# Side-chain changes in a minibinder against GlpE

The target is the thiosulfate sulfurtransferase GlpE from a Gammaproteobacteria bacterium.

Target sequence: MNFTRISVEEAAELIRENPGTVQIADIRDDESFETRHIDSAVHLHNSNLPEFLEQGNLEEPLLVYCYHGNMSQSAAAFFAEQGFKQAFSIDGGFEAWELLKQQA

Starting binder: SRRLRRALEEFIRNFRREAGALSRRVPEQFIESGRAIPAEEPDERVALRELKRLHEFGLALARIAAQ

A model of the two together, with the target as the first chain:
């Protein structure tokens, strides 16, 4: 178990400080992703999950988020087991992310 | 195996937490009135779609982990 829980504030800072290198995975349903998602997030479908594992950069940070930050912990743990050295789960998920963006 | 069993137990626990959070998103005014704040898609149907996604994704992770 080598994943880390990260707040939305910390995730936003990580993205700002590492433009173009932070990988962001959205594990929500298709309609939620299509409606709104974190900029530059990759939508993980069941069908593209093997390709993501093959092509992902294991050395760079991976931020995983879901609706409220619970299932993303299981996903982040899974990715850490697959070799991602810096796997993060965003606490509060997309709901918390949107609240943060409303304050900005 | 013992490691696999623990991973499954944590997965189930996190799935239940997310499912609980999703079911609490249905507004009380929808529950009491049914039509007081109409949405393009009913909150109940949205929550069900989200729950189904999490279940299917969890199965996908388990299949890969078993390989």
């Amino acid at each position: 178990m080598n994943f880390t829980r990260i707040s939305v504030e910390e995730a936003a800072e990580l993205i700002r400080e590492n433009p173009g290198t932070v990988q962001i995975a959205d594990i929500r349903d298709d309609e939620s992703f299509e409606t709104r998602h974190i900029d530059s997030a990759v939508h993980l479908h069941n069908s593209n999950l093997p390709e993501f594992l093959e092509q992902g950069n294991l050395e760079e940070p991976l931020l995983v988020y879901c609706y409220h930050g619970n299932m993303s912990q299981s996903a982040a743990a899974f990715f850490a087991e697959q070799g991602f050295k810096q796997a993060f789960s965003i606490d509060g998920g997309f709901e918390a992310w949107e609240l943060l963006k409303q304050q900005a | 195996s013992r490691r696999l069993r623990r991973a499954l137990e944590e997965f189930i626990r996190n799935f239940r937490r997310e499912a609980g959070a999703l079911s609490r998103r249905v507004p009380e005014q929808f529950i009491e009135s049914g039509r007081a704040i109409p949405a393009e898609e009913p909150d109940e149907r949205v929550a069900l779609r989200e729950l189904k996604r999490l279940h299917e994704f969890g199965l996908a992770l388990a299949r890969i982990a078993a390989q």

All structures here are computer models, and every effect on binding is predicted from them rather than measured.

## The rim and an outlying loop

The first variant combines A21T and R49H, and its predicted effect is negative. In the starting design, our first baseline, binder Ala21 rests against target His68, while binder Arg49 forms salt bridges with target Asp29 and Glu31. The variant cannot be placed reliably on the target, so its contacts are unknown. A shorter, mostly neutral histidine would probably give up the charge pairing, but threonine's extra bulk could also matter.

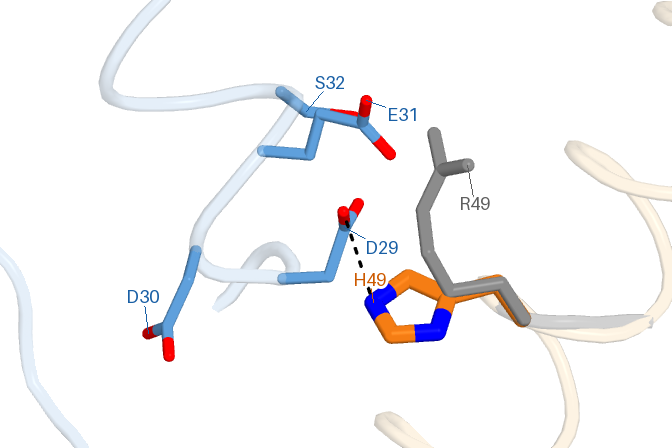
R49H beside target Asp29, Asp30, Glu31 and Ser32, with the old side chain in gray, the new one in orange and target residues in blue. Throughout, dashed lines are the polar contacts of just the one model drawn; a bond that most other predictions lack is treated as absent in the text.

E41T leaves predicted binding about where it was. This binder loop position has no consistent contact with the target as either glutamate or threonine. Binder Phe15 and Glu18 stop packing against target Met71, at no apparent cost, and the baseline stays.

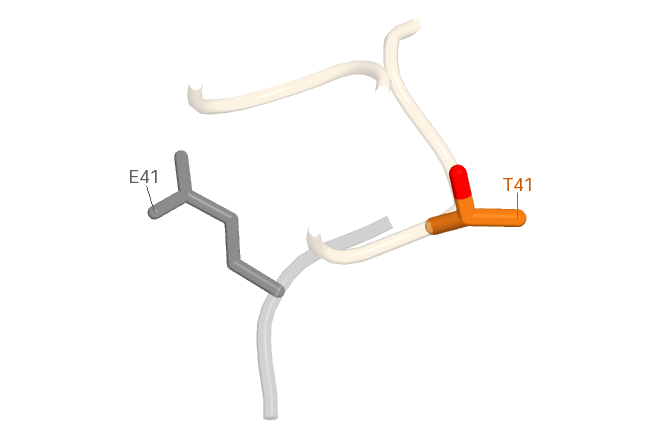
E41T, with the old binder laid onto the new pose and no target residue close enough to draw.

## The helix faces around target Tyr67, Met71 and Ser74

With F11Q, E50W and R53L together, the binder is predicted to bind much more weakly. In the baseline, binder Phe11 covers target Met71 and Ser74, and binder Glu50 leans on target Tyr67. Binder Arg53 hydrogen-bonds to the target at Asn46 and along the backbone of Ile27, Arg28 and Leu44. Leucine's side chain cannot make those bonds, though without a dependable model of the complex no single mutation can be blamed.

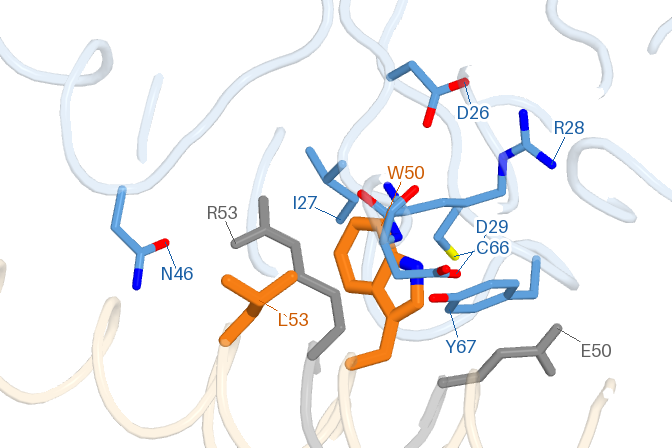
R53L and E50W laid onto the baseline pose, near target Ile27, Arg28, Asp29, Asn46 and Tyr67.

The predicted effect of E10M is neutral. Binder Glu10 only grazes target Ser74, whereas methionine lies against target Ser74 and Ala77 and adds a backbone hydrogen bond with the serine. Meanwhile binder Leu22 loses touch with target Tyr67, which may offset the gain. The mutation is not kept.

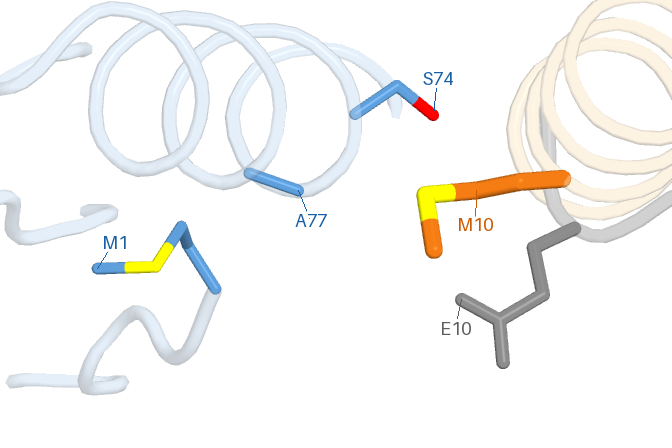
E10M beside target Met1, Ser74 and Ala77.

Combining E10W, F57V and L61V has a strongly negative predicted effect. Binder Phe57 normally meets target Ile27, and binder Leu61 meets target Ala75 and Phe78. The variant has no trustworthy bound arrangement. Valines may be too short to reach this hydrophobic surface, and the large tryptophan could be a separate problem near target Ser74.

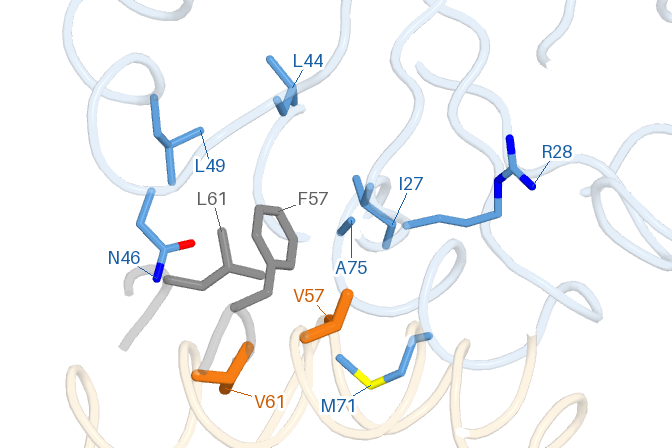
F57V and L61V laid onto the baseline pose, among target residues including Ile27, Leu44, Leu49 and Ala75.

A variant carrying N14Y, A21S and R49Q is predicted to bind far more weakly, and its position on the target is uncertain. Tyrosine may not fit where binder Asn14 hydrogen-bonds to target Ser74. Serine puts a polar group next to target His68, and glutamine lacks the charge that pairs with target Asp29 and Glu31. Any of these could contribute.

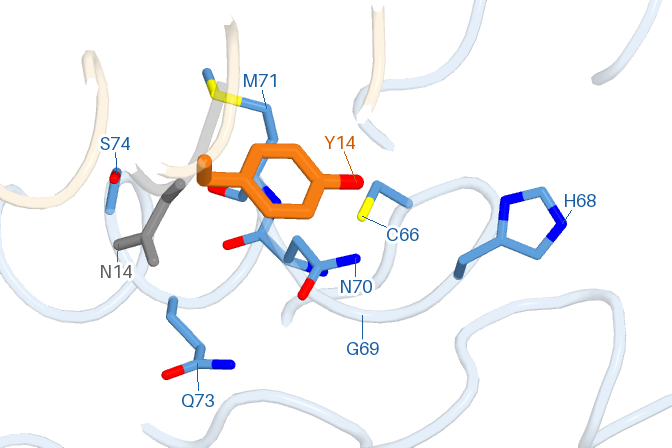
N14Y laid onto the baseline pose, near target Asn70, Met71, Gln73 and Ser74.

For L22K with L61F, the predicted effect is large and negative. Binder Leu22 sits against target Tyr67 and His68, where lysine would bring a charge into a packing contact. Phenylalanine keeps binder position 61 hydrophobic but might crowd target Ala75 and Phe78. Both explanations are inferences, since no convincing complex emerges.

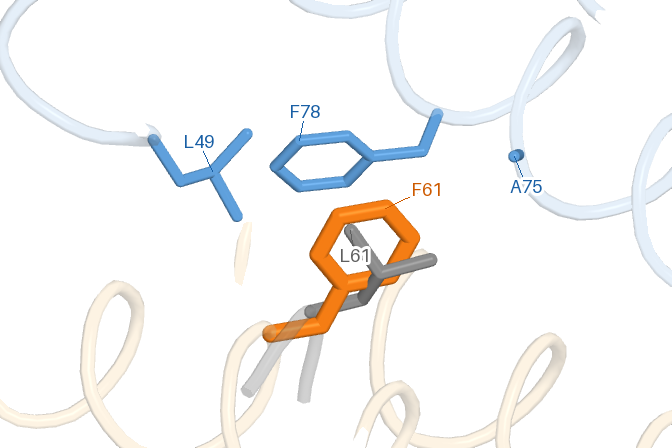
L61F beside target Leu49, Ala75 and Phe78.

## The target loops around Asp29 and His68

E50Q is predicted to bind much more tightly, and it becomes the baseline. Binder Glu50 holds a negative charge close to target Asp29. Glutamine has nearly the same shape without the charge, so it keeps the contact with target Tyr67, and it also hydrogen-bonds to target Ser32. Binder Phe57 picks up target Leu44 as well. Relief of charge repulsion, helped by the new hydrogen bond, is the likely explanation.

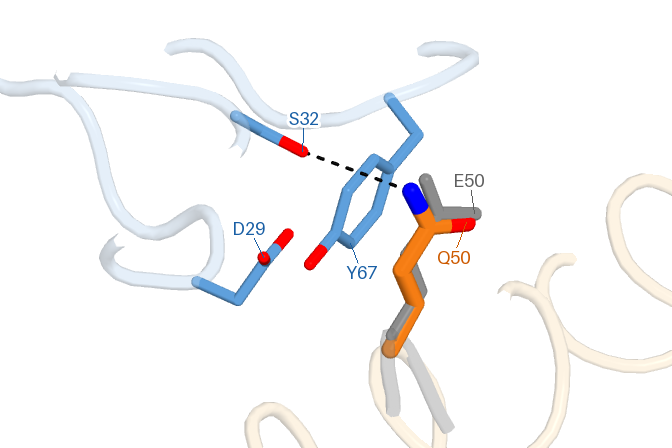
E50Q beside target Asp29, Ser32 and Tyr67.

Adding E18Q, R49S and R53P gives a strongly negative predicted effect, with no reliable placement of the binder. In the baseline, binder Glu18 hydrogen-bonds to the backbone of target His68, Asn70 and Met71, a role neutral glutamine may fill less well. Serine cannot keep the salt bridges of binder Arg49. Proline probably distorts the third helix where binder Arg53 lies against target Arg28 and Asp29.

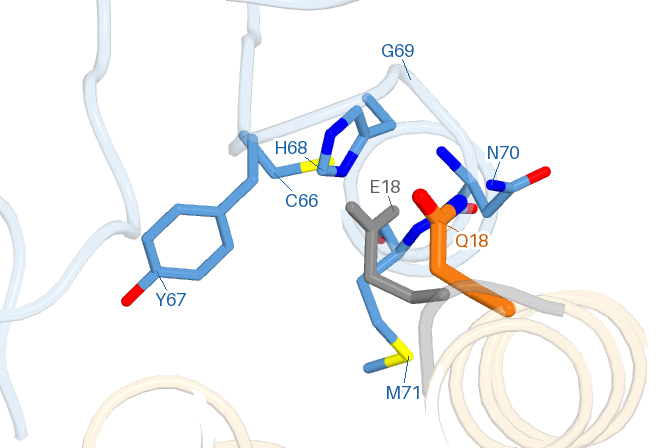
E18Q laid onto the baseline pose, beside the target stretch from Cys66 to Met71.

F57M alone is predicted to bind far more weakly. Binder Phe57 contacts target Ile27 and Leu44, while the methionine variant yields no credible complex. Methionine is hydrophobic too, which suggests that the site needs the breadth and rigidity of the ring.

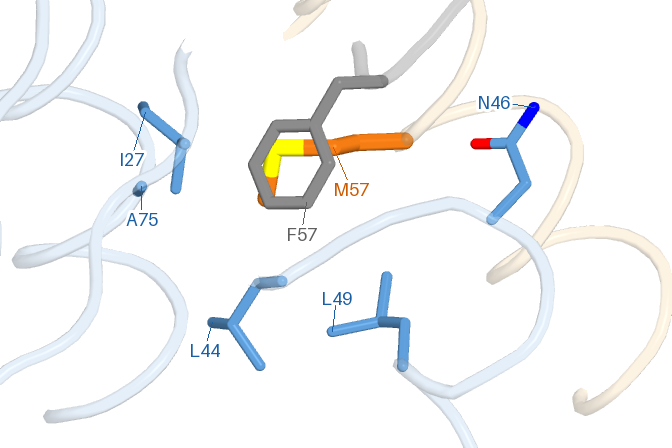
F57M among target Ile27, Leu44, Asn46, Leu49 and Ala75.

The pair E10Q and E18Y has a large negative predicted effect, and its binding geometry is unresolved. Binder Glu10 has only a glancing contact with target Ser74 to lose. Suspicion therefore falls on the bulky tyrosine replacing the carboxylate beside target His68, Asn70 and Met71, although this variant does not separate the mutations.

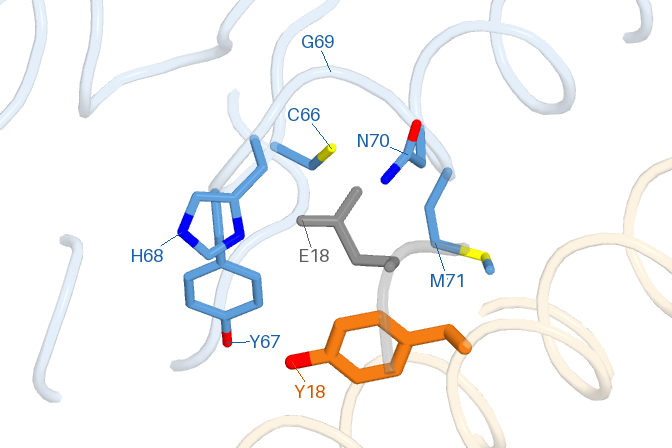
E18Y beside the target stretch from Cys66 to Met71.

With E18D, the binder is predicted to bind more weakly. Aspartate still hydrogen-bonds to target Asn70 and the backbone of Met71, but it loses target His68 and the bond to the Asn70 backbone. Binder Phe15 also comes off target Met71. The charge is unchanged and the side chain is one carbon shorter, so reach appears to matter here.

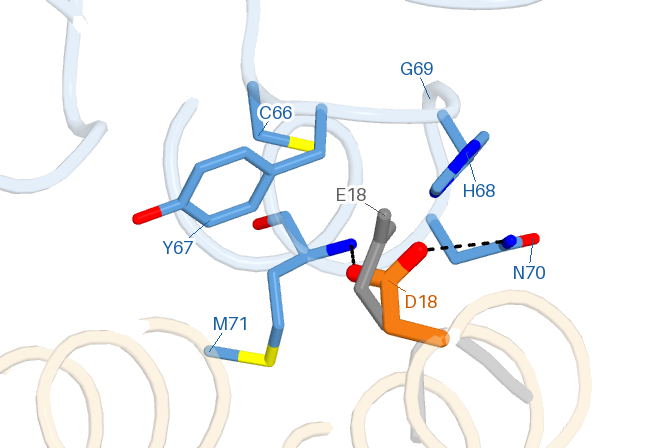
E18D near target residues including His68, Asn70 and Met71.

Together, A7L, R25E and R53H have a positive predicted effect, and all three join the baseline. Neither Ala7 nor Arg25 of the binder has a steady partner, but Leu7 now touches target Met1, and Glu25 hydrogen-bonds to target His68 despite lying near target Glu95. Binder His53 keeps arginine's packing against target Arg28 and Asp29 and hydrogen-bonds to the target backbone from Ile27 to Asp29.

Elsewhere, binder Phe57 gains target His45, while binder Glu18 loses a hydrogen bond to target His68. Binder Arg49 gives up its salt bridge to target Asp29 and its packing against Glu31. The net gain cannot be assigned to one mutation.

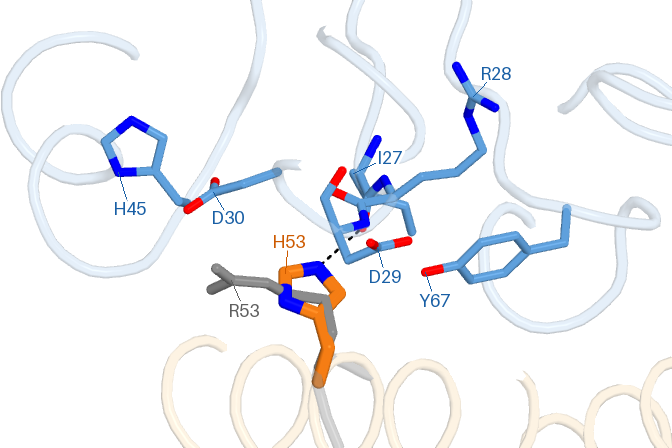
R53H among target Ile27, Arg28, Asp29, Asp30, His45 and Tyr67.

## Along the target helix from Asn70 to Ser74

F11N with L54V is predicted to bind about as well as the baseline, and neither is kept. Binder position 11 trades packing against target Met71 for a hydrogen bond to target Ser74, while Val54 retains leucine's contacts with target Tyr67 and Met71. Binder Asn14 and Phe15 lose target Met71, and binder Glu18 loses a hydrogen bond to target Asn70. New contacts from binder Glu18 to target Tyr67 and binder Leu61 to target Ser74 may compensate.

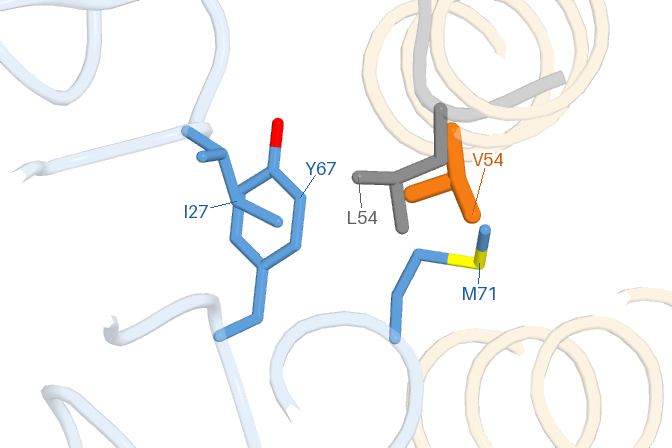
L54V beside target Ile27, Tyr67 and Met71.

R17A makes essentially no predicted difference, so the baseline stands. Alanine touches target Asn70 as binder Arg17 does, suggesting that the long, charged side chain adds little.

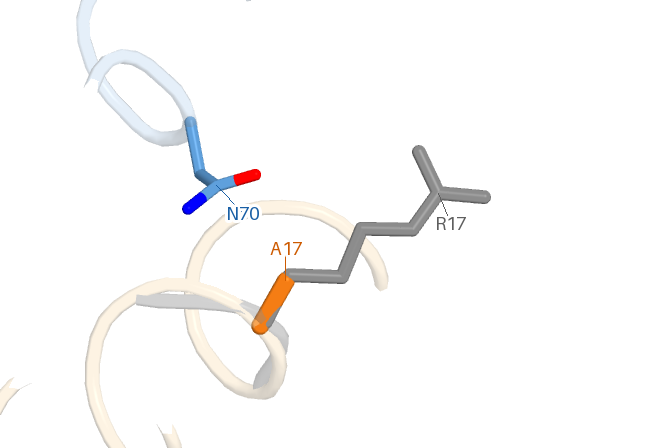
R17A beside target Asn70.

When E10L and R17A are made together, the variant is predicted to bind more tightly, and both are kept. Binder Glu10 merely brushes target Met1 and Ser74, whereas Leu10 settles against Ser74 and forms a backbone hydrogen bond with it. Binder Ala17 still touches target Asn70, and binder Ala60 loses target Asn46.

Since R17A alone is neutral on this baseline, leucine probably supplies the gain, by itself or in concert with alanine. The contacts do not explain why methionine, which engages target Ser74 similarly, is neutral in the starting design.

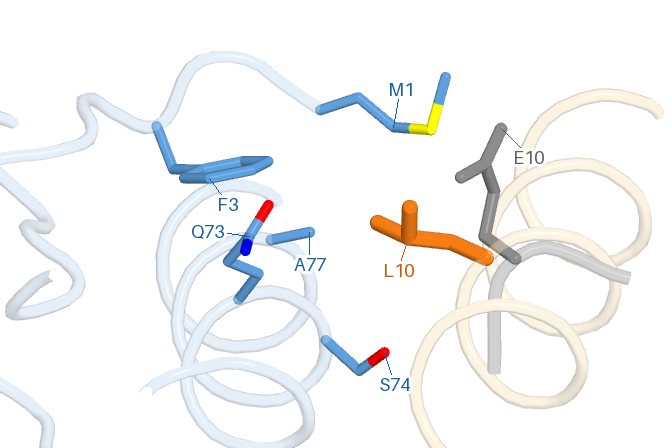
E10L among target Met1, Phe3, Gln73, Ser74 and Ala77.

## The whole interface

The best design carries A7L, E10L, R17A, R25E, E50Q and R53H. Its interface is modelled with confidence, and it is predicted to bind much more tightly than the start.

Final binder: SRRLRRLLELFIRNFRAEAGALSREVPEQFIESGRAIPAEEPDERVALRQLKHLHEFGLALARIAAQ

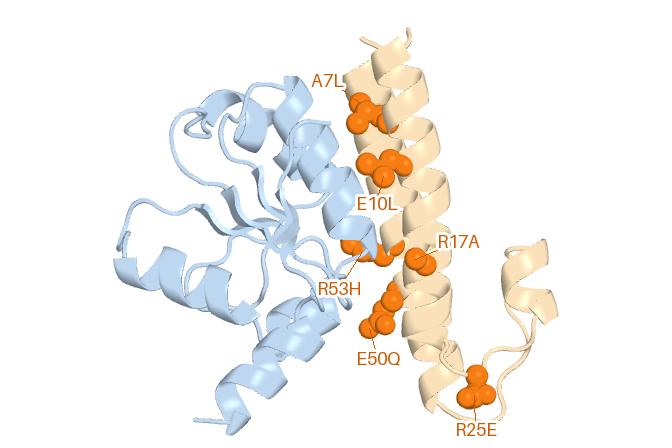
The final complex, with the target pale blue, the binder pale orange and side chains that differ from the start as orange spheres.

On the binder's first helix, the predictions favor glutamate at position 18, long enough to reach the backbone of target His68, Asn70 and Met71. Binder Asn14, Ala21 and Leu22 support it, though they are only changed in combinations. Leucines suit binder positions 7 and 10, which in the final model lie against target Ala77 and Glu81, and against target Ser74, respectively. Binder positions 11, 17 and 54 tolerate the smaller residues tried.

On the third helix, the predictions favor neutral, polar Gln50 near target Asp29 and Ser32, and aromatic Phe57 against target Ile27, Leu44 and His45. More tentatively, they favor a hydrogen-bonding side chain such as histidine at position 53, and leucine at 61 against target Leu49, Ala75 and Phe78. Binder Arg49 has no steady contact in the final model, yet every combination replacing it is predicted to bind more weakly.

The clearest things to avoid, according to the predictions, are a negative charge at binder position 50, a shortened acid at 18 and loss of the ring at 57.